A binder for this site on a carrier domain-containing protein from Actinomycetes must cover exposed hydrophobic side chains while accommodating the serines and glutamates among them. Burying a greasy surface is generally favorable, but polar groups stripped of water need new partners.

The target sequence was: METPDVRAVVTGTTAEVLGVDQADLHGAAALTDLPTFSSFRIVEIVERVEEELDTEVEASELTPDNLSRLDTLIALFERTLNADGVPG

The binder, a nanobody, started as: DVQLVESGGGLVQPGGSLRLSCAASGFRFGLYKMSWFRQAPGKEREFIGAILPVTENIYYAVSEKGRFTISRDNSKNTLYLQMNSLRPEDTAVYYCAASYDDKPELPPSEVLYWGQGTLVTVSS

The predicted pose of the binder on its target:
Amino acid sequence: METPDVRAVVTGTTAEVLGVDQADLHGAAALTDLPTFSSFRIVEIVERVEEELDTEVEASELTPDNLSRLDTLIALFERTLNADGVPG
Amino acid sequence: DVQLVESGGGLVQPGGSLRLSCAASGFRFGLYKMSWFRQAPGKEREFIGAILPVTENIYYAVSEKGRFTISRDNSKNTLYLQMNSLRPEDTAVYYCAASYDDKPELPPSEVLYWGQGTLVTVSS
């Protein structure tokens, strides 16, 4: 019925996993700047968002540029869903 | 099926150079810490260095400082080890390894996936 709100899902999941408010998340230049950052938590974020959106990011797209910033992480999932043919 | 396949090993004279490659498949390469280890006959596997996921910070064993360079190409699912100024004591089987962590050091028992190894022989 409704298409998923990729921005909301990615932002909400990232804030939840990192244990920060969304305002703190938007104020950071990169996820790596947050005091609760770890690479393992980024893996958890990716896996949870994939489960929520019922999708899987291609291995070749799991790059530092795509995973270290909120805006590039959102864009990554937006194009992943477009490749799956999900209206968006 | 997870596979790590090392290549580029061989016989080289002291002072020479080799570039090793590790091709990965069957898992999502960009979310892993990728490491190089080596094992000389009769010795334990020895950490050479690692490149972390996400940040790509690179850590080297102190003894390898300045001679070896680690890099990765996530679009090709490939890890590289450039070895320069090779010495006979560098003779070993070289392994690539993958793990889920962002720690600079990892004991071999905590590695998730190992490659089969590629032999490097440094001899006159």

All structures and outcomes here were computed rather than measured, with each effect judged by comparing modelled interfaces. Numbering runs sequentially along each chain, not by an antibody scheme, and every mutation was made in the binder.

Initially, the binder's CDR1 loop placed Arg28 against target Glu50 and Leu31 against target Val43 and Leu62. CDR2 covered target Phe37, Ser39, Ile42, Pro64 and Leu67, while CDR3 met target Ser38, Ser39 and Phe40.

Round 1 combined Phe27→Leu, Arg28→Asn and Leu31→Met, and predicted affinity fell sharply. Phe27 had made no stable contact, but Arg28 had formed a salt bridge with target Glu50, which a short, neutral asparagine cannot reproduce. That loss was a plausible cause, although the variant could not be placed reliably and no mutation was isolated.

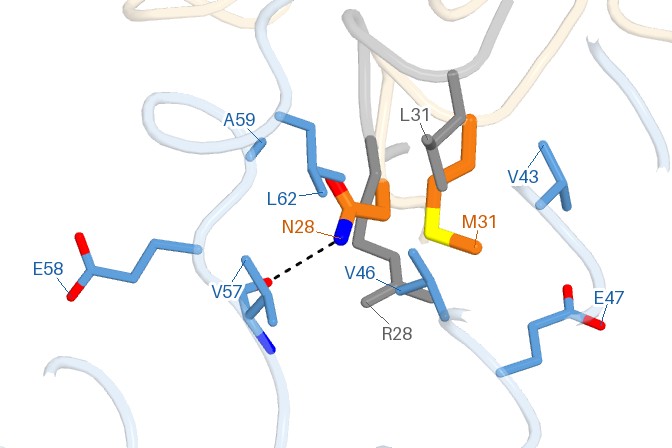
Arg28→Asn and Leu31→Met near target Val43, Ala59 and Leu62, with old side chains gray, new ones orange and target residues blue. Here and below, any dashes link polar atoms that lie close in one sampled model; the text counts only contacts that most of the models share.

Round 2 tried Arg28→Lys, Glu56→Leu and Tyr100→Thr, which were predicted to be tolerated, without improvement. Lysine kept the salt bridge to target Glu50 but lost target Ala59, and leucine lay against target Pro64 as glutamate had. Position 100 traded packing on target Phe40 for a backbone hydrogen bond to target Ser39, so gains and losses may have balanced.

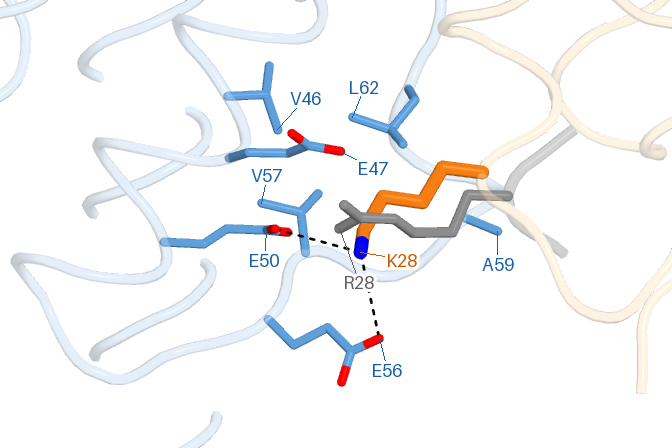
Arg28→Lys beside target Glu50, Ala59 and Leu62.

With only Arg28→Lys and Tyr100→Thr, round 3 left predicted affinity essentially unchanged. Lys28 paired with both Glu50 and Glu56 of the target, suggesting that another positive charge could serve this acidic patch. Thr100 merely grazed target Phe40, and the start remained the best design so far.

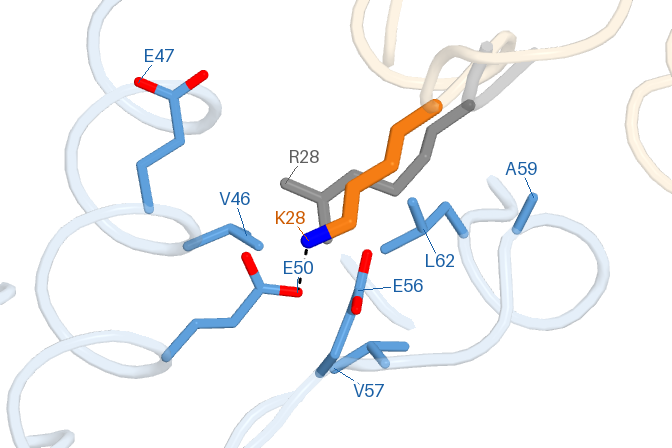
Arg28→Lys among target Glu50, Glu56 and Leu62.

In round 4, Arg28→Tyr and Val54→Leu were predicted to destabilize the complex severely, and no dependable binding arrangement emerged. Tyrosine removed the charge facing target Glu50, while leucine may have crowded the space valine had filled among target Ser39, Ile42 and Leu67. Either could have been responsible.

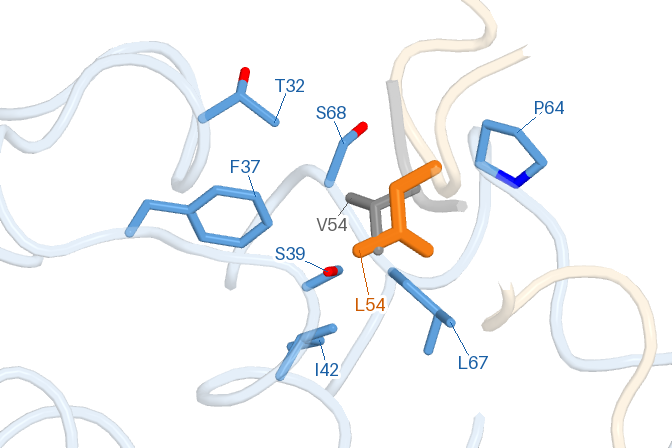
Val54→Leu near target Phe37, Ile42 and Leu67.

Round 5 introduced Pro53→Ser, Glu56→Gly and Pro107→Arg, a set predicted to be highly damaging. Pro53 had rested on target Ser39 and hydrogen-bonded to it through the backbone, Glu56 had touched target Pro64, and Pro107 had lacked a consistent partner. Removing two prolines and adding a glycine may have loosened the loops, but the new geometry was too uncertain to tell.

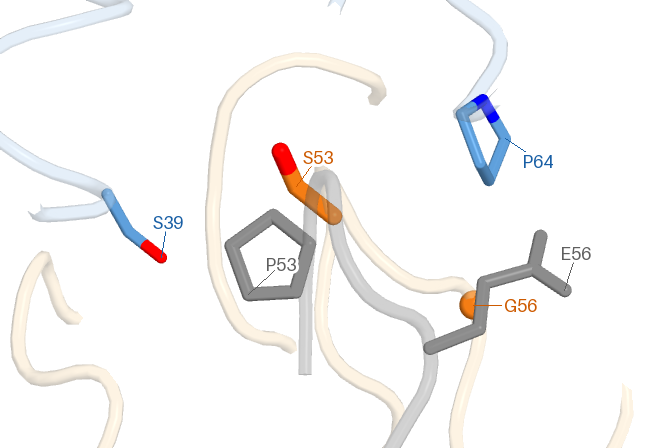
Pro53→Ser and Glu56→Gly with target Ser39 and Pro64.

Round 6 made the single mutation Phe29→Gly, and predicted affinity rose. Neither residue consistently touched the target, so glycine may have acted through the shape of CDR1. Binder Asn74 gained a hydrogen bond to the backbone of target Leu62, though that bond had also appeared in rounds 2 and 3 without net benefit. Gly29 was carried forward.

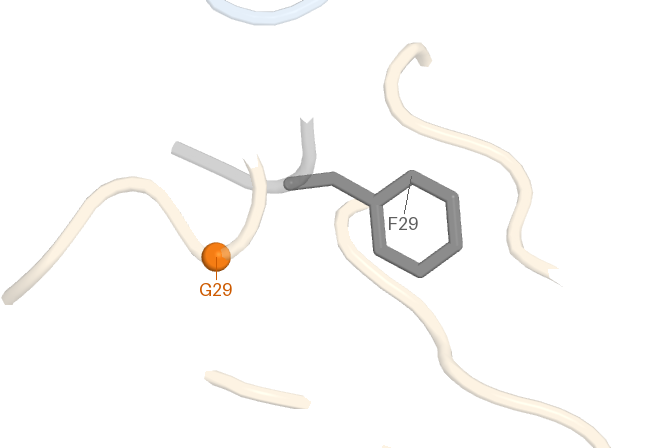
Phe29→Gly, with no target residue close enough to draw.

Asp102→Ile, in round 7, caused a steep fall in predicted affinity and left the binder without a credible placement. In the best design so far, Asp102 had lain against target Phe40, near target Ser38 and Ser39 at the start of a helix. Such a spot often suits a small, negative hydrogen-bond acceptor, which may explain why a branched hydrocarbon fared poorly.

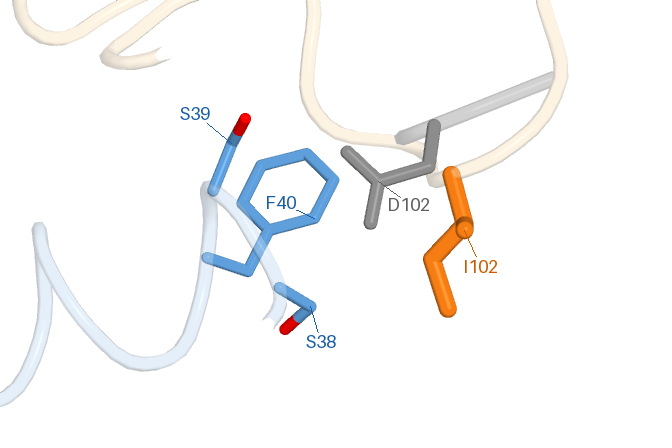
Asp102→Ile laid onto the earlier design's pose, beside target Ser38, Ser39 and Phe40.

Round 8 tested Tyr100→Leu, which was predicted to be neutral and was not kept. Leucine packed against target Phe40 just as tyrosine had, so this contact apparently did not require a second aromatic ring.

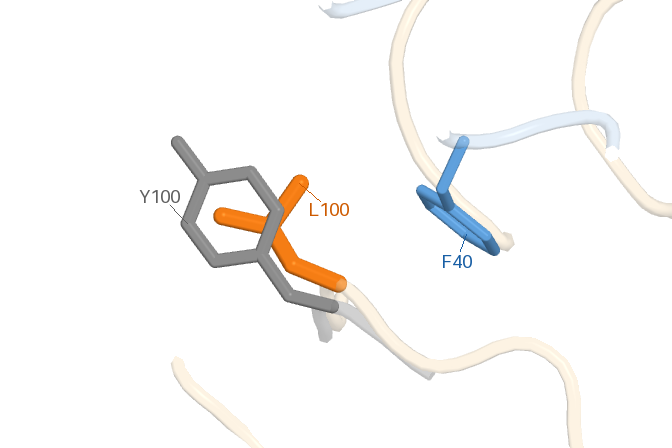
Tyr100→Leu next to target Phe40.

In round 9, Pro53→Ser alone was predicted to destabilize the complex greatly. Proline had contacted target Ser39 and Val43, whereas the serine variant found no well-defined position. In this background, the ring probably supplied packing or rigidity that serine could not replace.

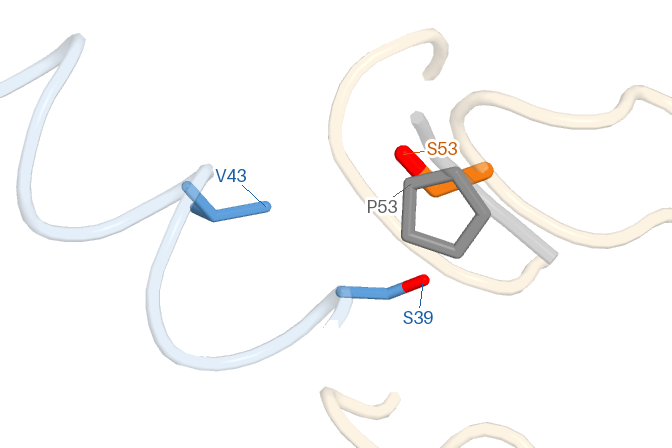
Pro53→Ser near target Ser39 and Val43.

Round 10 paired Tyr100→Thr with Asp101→Asn, and predicted affinity rose substantially. Position 100 still packed against target Phe40 and position 101 still only brushed it, so the contacts did not explain the gain. Shedding a negative charge might help against an acidic target, but neither mutation was tested alone. Both joined Gly29 in the best design so far.

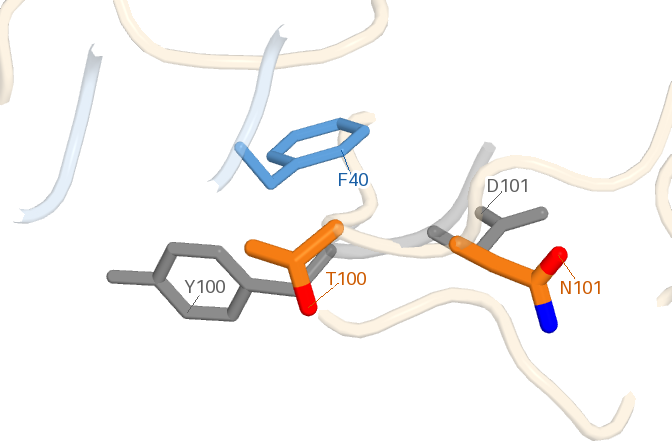
Tyr100→Thr and Asp101→Asn beside target Phe40.

When round 11 added Lys33→Asn, Pro53→Ser and Glu56→Leu, predicted affinity fell. Lys33 had hardly reached target Phe40; now Asn33 and Ser53 both hydrogen-bonded to target Ser39, while Leu56 stayed on target Pro64. The binder shifted, bringing Val54 onto target Phe37 and Ser68. These gains perhaps failed to repay the loss of proline's packing on target Ser39, Phe40 and Val43.

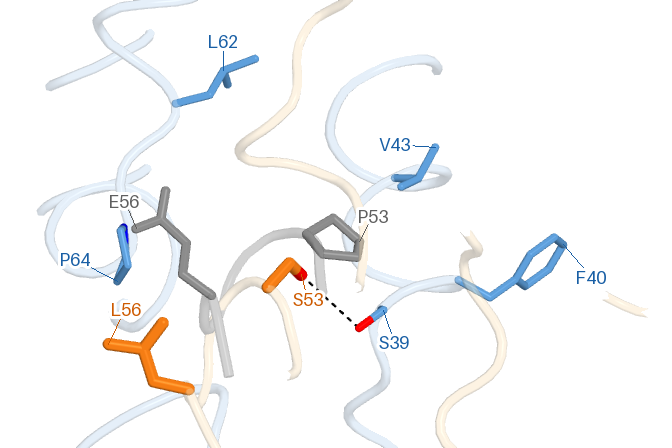
Pro53→Ser and Glu56→Leu near target Ser39, Phe40 and Pro64.

Round 12 applied just Pro53→Ser and Glu56→Leu, which were predicted to be severely damaging. The earlier contacts around target Ser39 and Pro64 gave way to no trustworthy arrangement. Since only position 33 differed from round 11, Asn33 had evidently softened the damage there, possibly through its bond to target Ser39.

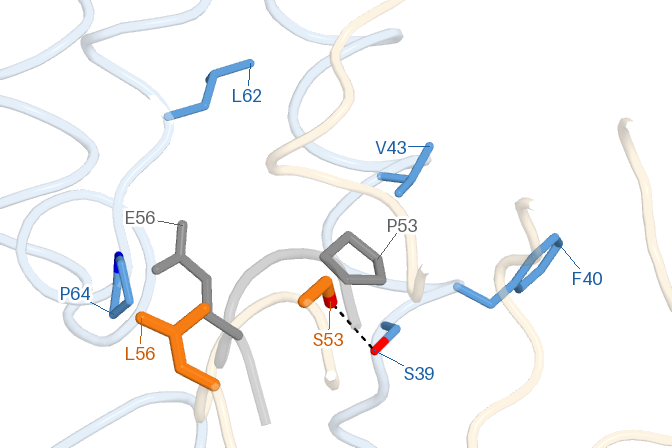
Pro53→Ser and Glu56→Leu with target Ser39, Val43 and Pro64.

Round 13 brought together Gly29→Phe, Lys33→Asn and Pro53→Ser, which were predicted to stabilize the complex. The binder shifted again: Asn33 bonded to target Ser39, Val54 gained target Phe37 and Ser68, and Thr55 moved from target Phe37 to Thr32. Ser53 made only glancing contacts, and Phe29 no lasting ones. The advantage over round 11 therefore lay with binder Phe29, binder Glu56 or both, for reasons the contacts left unclear. All three mutations were carried forward.

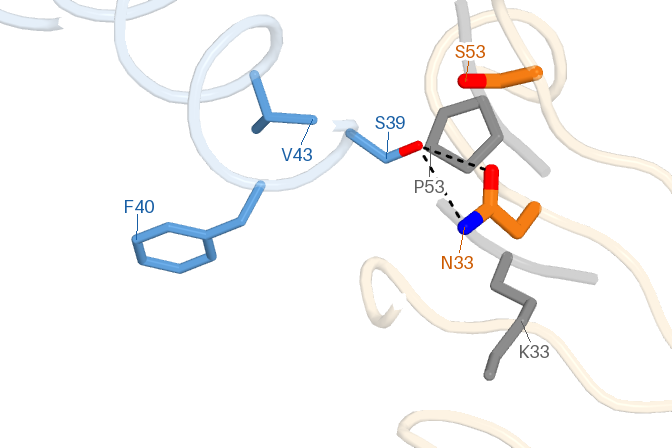
Pro53→Ser and Lys33→Asn beside target Ser39, Phe40 and Val43.

Leu31→Phe, Asn33→Gln and Val54→Ala followed in round 14, and predicted affinity fell heavily, with no reliable geometry to inspect. Phenylalanine may have been too bulky beside target Leu62, glutamine too long for the bond to target Ser39, or alanine too small to cover target Phe37, Ile42 and Leu67.

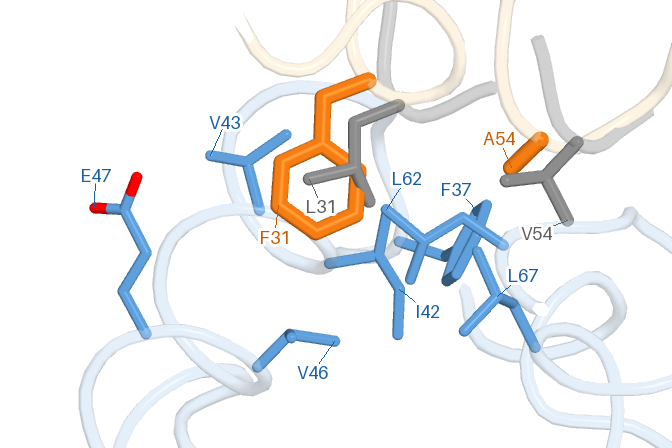
Val54→Ala and Leu31→Phe among target Phe37, Ile42, Leu62 and Leu67.

In round 15, Leu52→Gly, Glu56→Leu and Glu110→Asp were predicted to be very damaging. Position 56 still touched target Pro64, and the other two had no persistent target contact before or after. The contacts thus offered no explanation, though glycine may have deprived CDR2 of internal support.

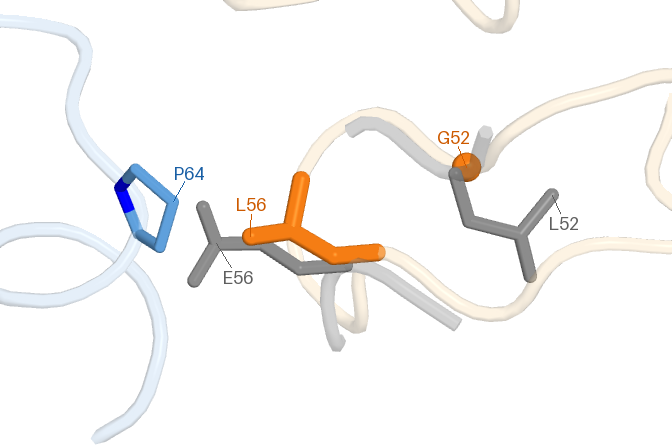
Glu56→Leu and Leu52→Gly with target Pro64.

Round 16 made Arg28→Lys, Ser53→Ala and Ile58→Thr, and the complex was predicted to be strongly destabilized. Lysine bridged to target Glu50 and Glu56 but lost arginine's contact with target Ala59 and its hydrogen bond to the backbone of target Val57. Contacts at binder positions 53 and 58 were unchanged, yet binder Asn33, Thr100 and Asp102 each lost a hydrogen bond to target Ser39 or Phe40. Because Lys28 had been tolerated earlier, this wider disruption may have reflected the shifted pose or the accompanying mutations.

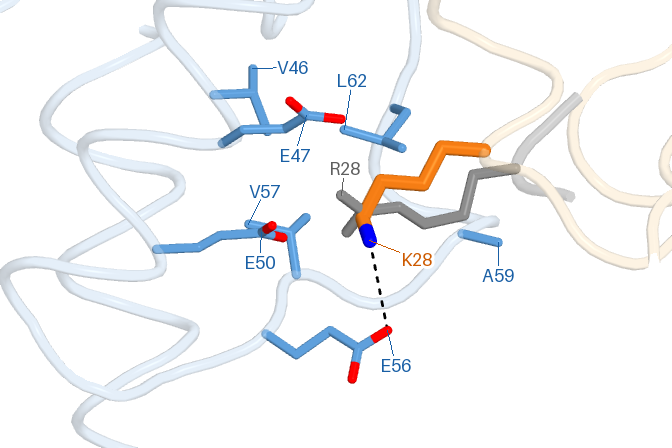
Arg28→Lys near target Glu50, Glu56, Val57 and Leu62.

With Leu31→Thr and Thr100→Met in round 17, predicted affinity dropped far, and the binder's placement became uncertain. Threonine offered less hydrocarbon than leucine to cover target Leu62. Methionine may have disturbed the backbone-to-backbone hydrogen bond between Thr100 and target Phe40, although tyrosine and leucine had both fitted there in an earlier background.

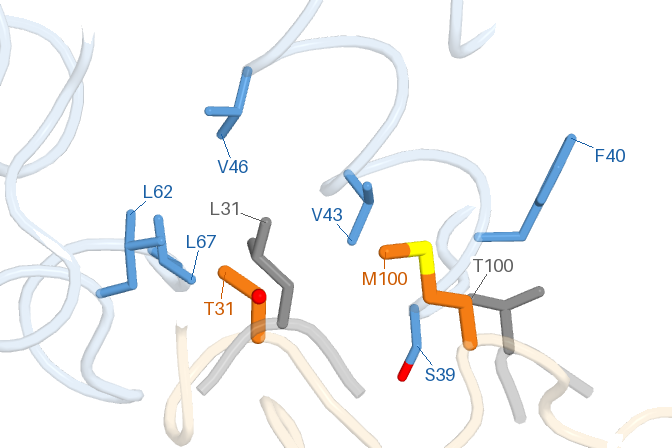
Leu31→Thr and Thr100→Met near target Phe40, Val43 and Leu62.

The best design overall came from round 13. It differed from the start by Lys33→Asn, Pro53→Ser, Tyr100→Thr and Asp101→Asn, and had a confidently modelled interface and much higher predicted affinity.

Its sequence was: DVQLVESGGGLVQPGGSLRLSCAASGFRFGLYNMSWFRQAPGKEREFIGAILSVTENIYYAVSEKGRFTISRDNSKNTLYLQMNSLRPEDTAVYYCAASTNDKPELPPSEVLYWGQGTLVTVSS

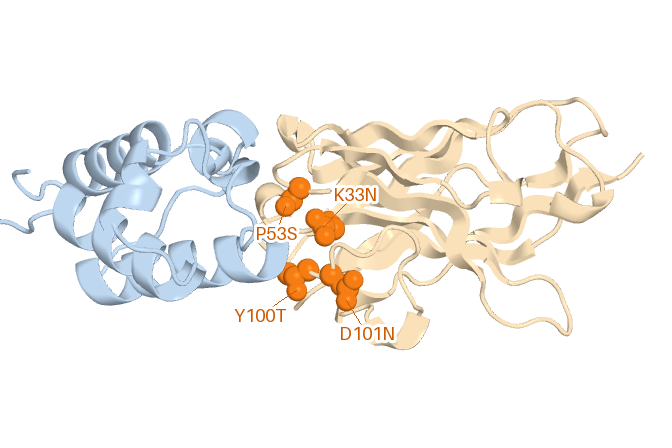
The whole final complex, with the target pale blue, the binder pale orange and side chains that differ from the start as orange spheres.

Against this target, the predictions favored a positive side chain at binder position 28 facing target Glu50, with arginine also reaching the target backbone. They favored medium-sized aliphatic residues for hydrophobic cover: Leu31 on target Leu62, and Val54 among target Phe37, Ile42 and Leu67. Around target Ser39 and Phe40, they favored compact hydrogen-bonding residues, namely Asn33, Asp102 and Thr100, the last accompanied by Asn101.

They argued against a hydrophobic replacement for Asp102, and against Ser53 without Asn33. Combinations that removed the charge at position 28, replaced Leu31, resized Val54 or put glycine into CDR2 were also predicted to be damaging, although the individual contributions remained unresolved.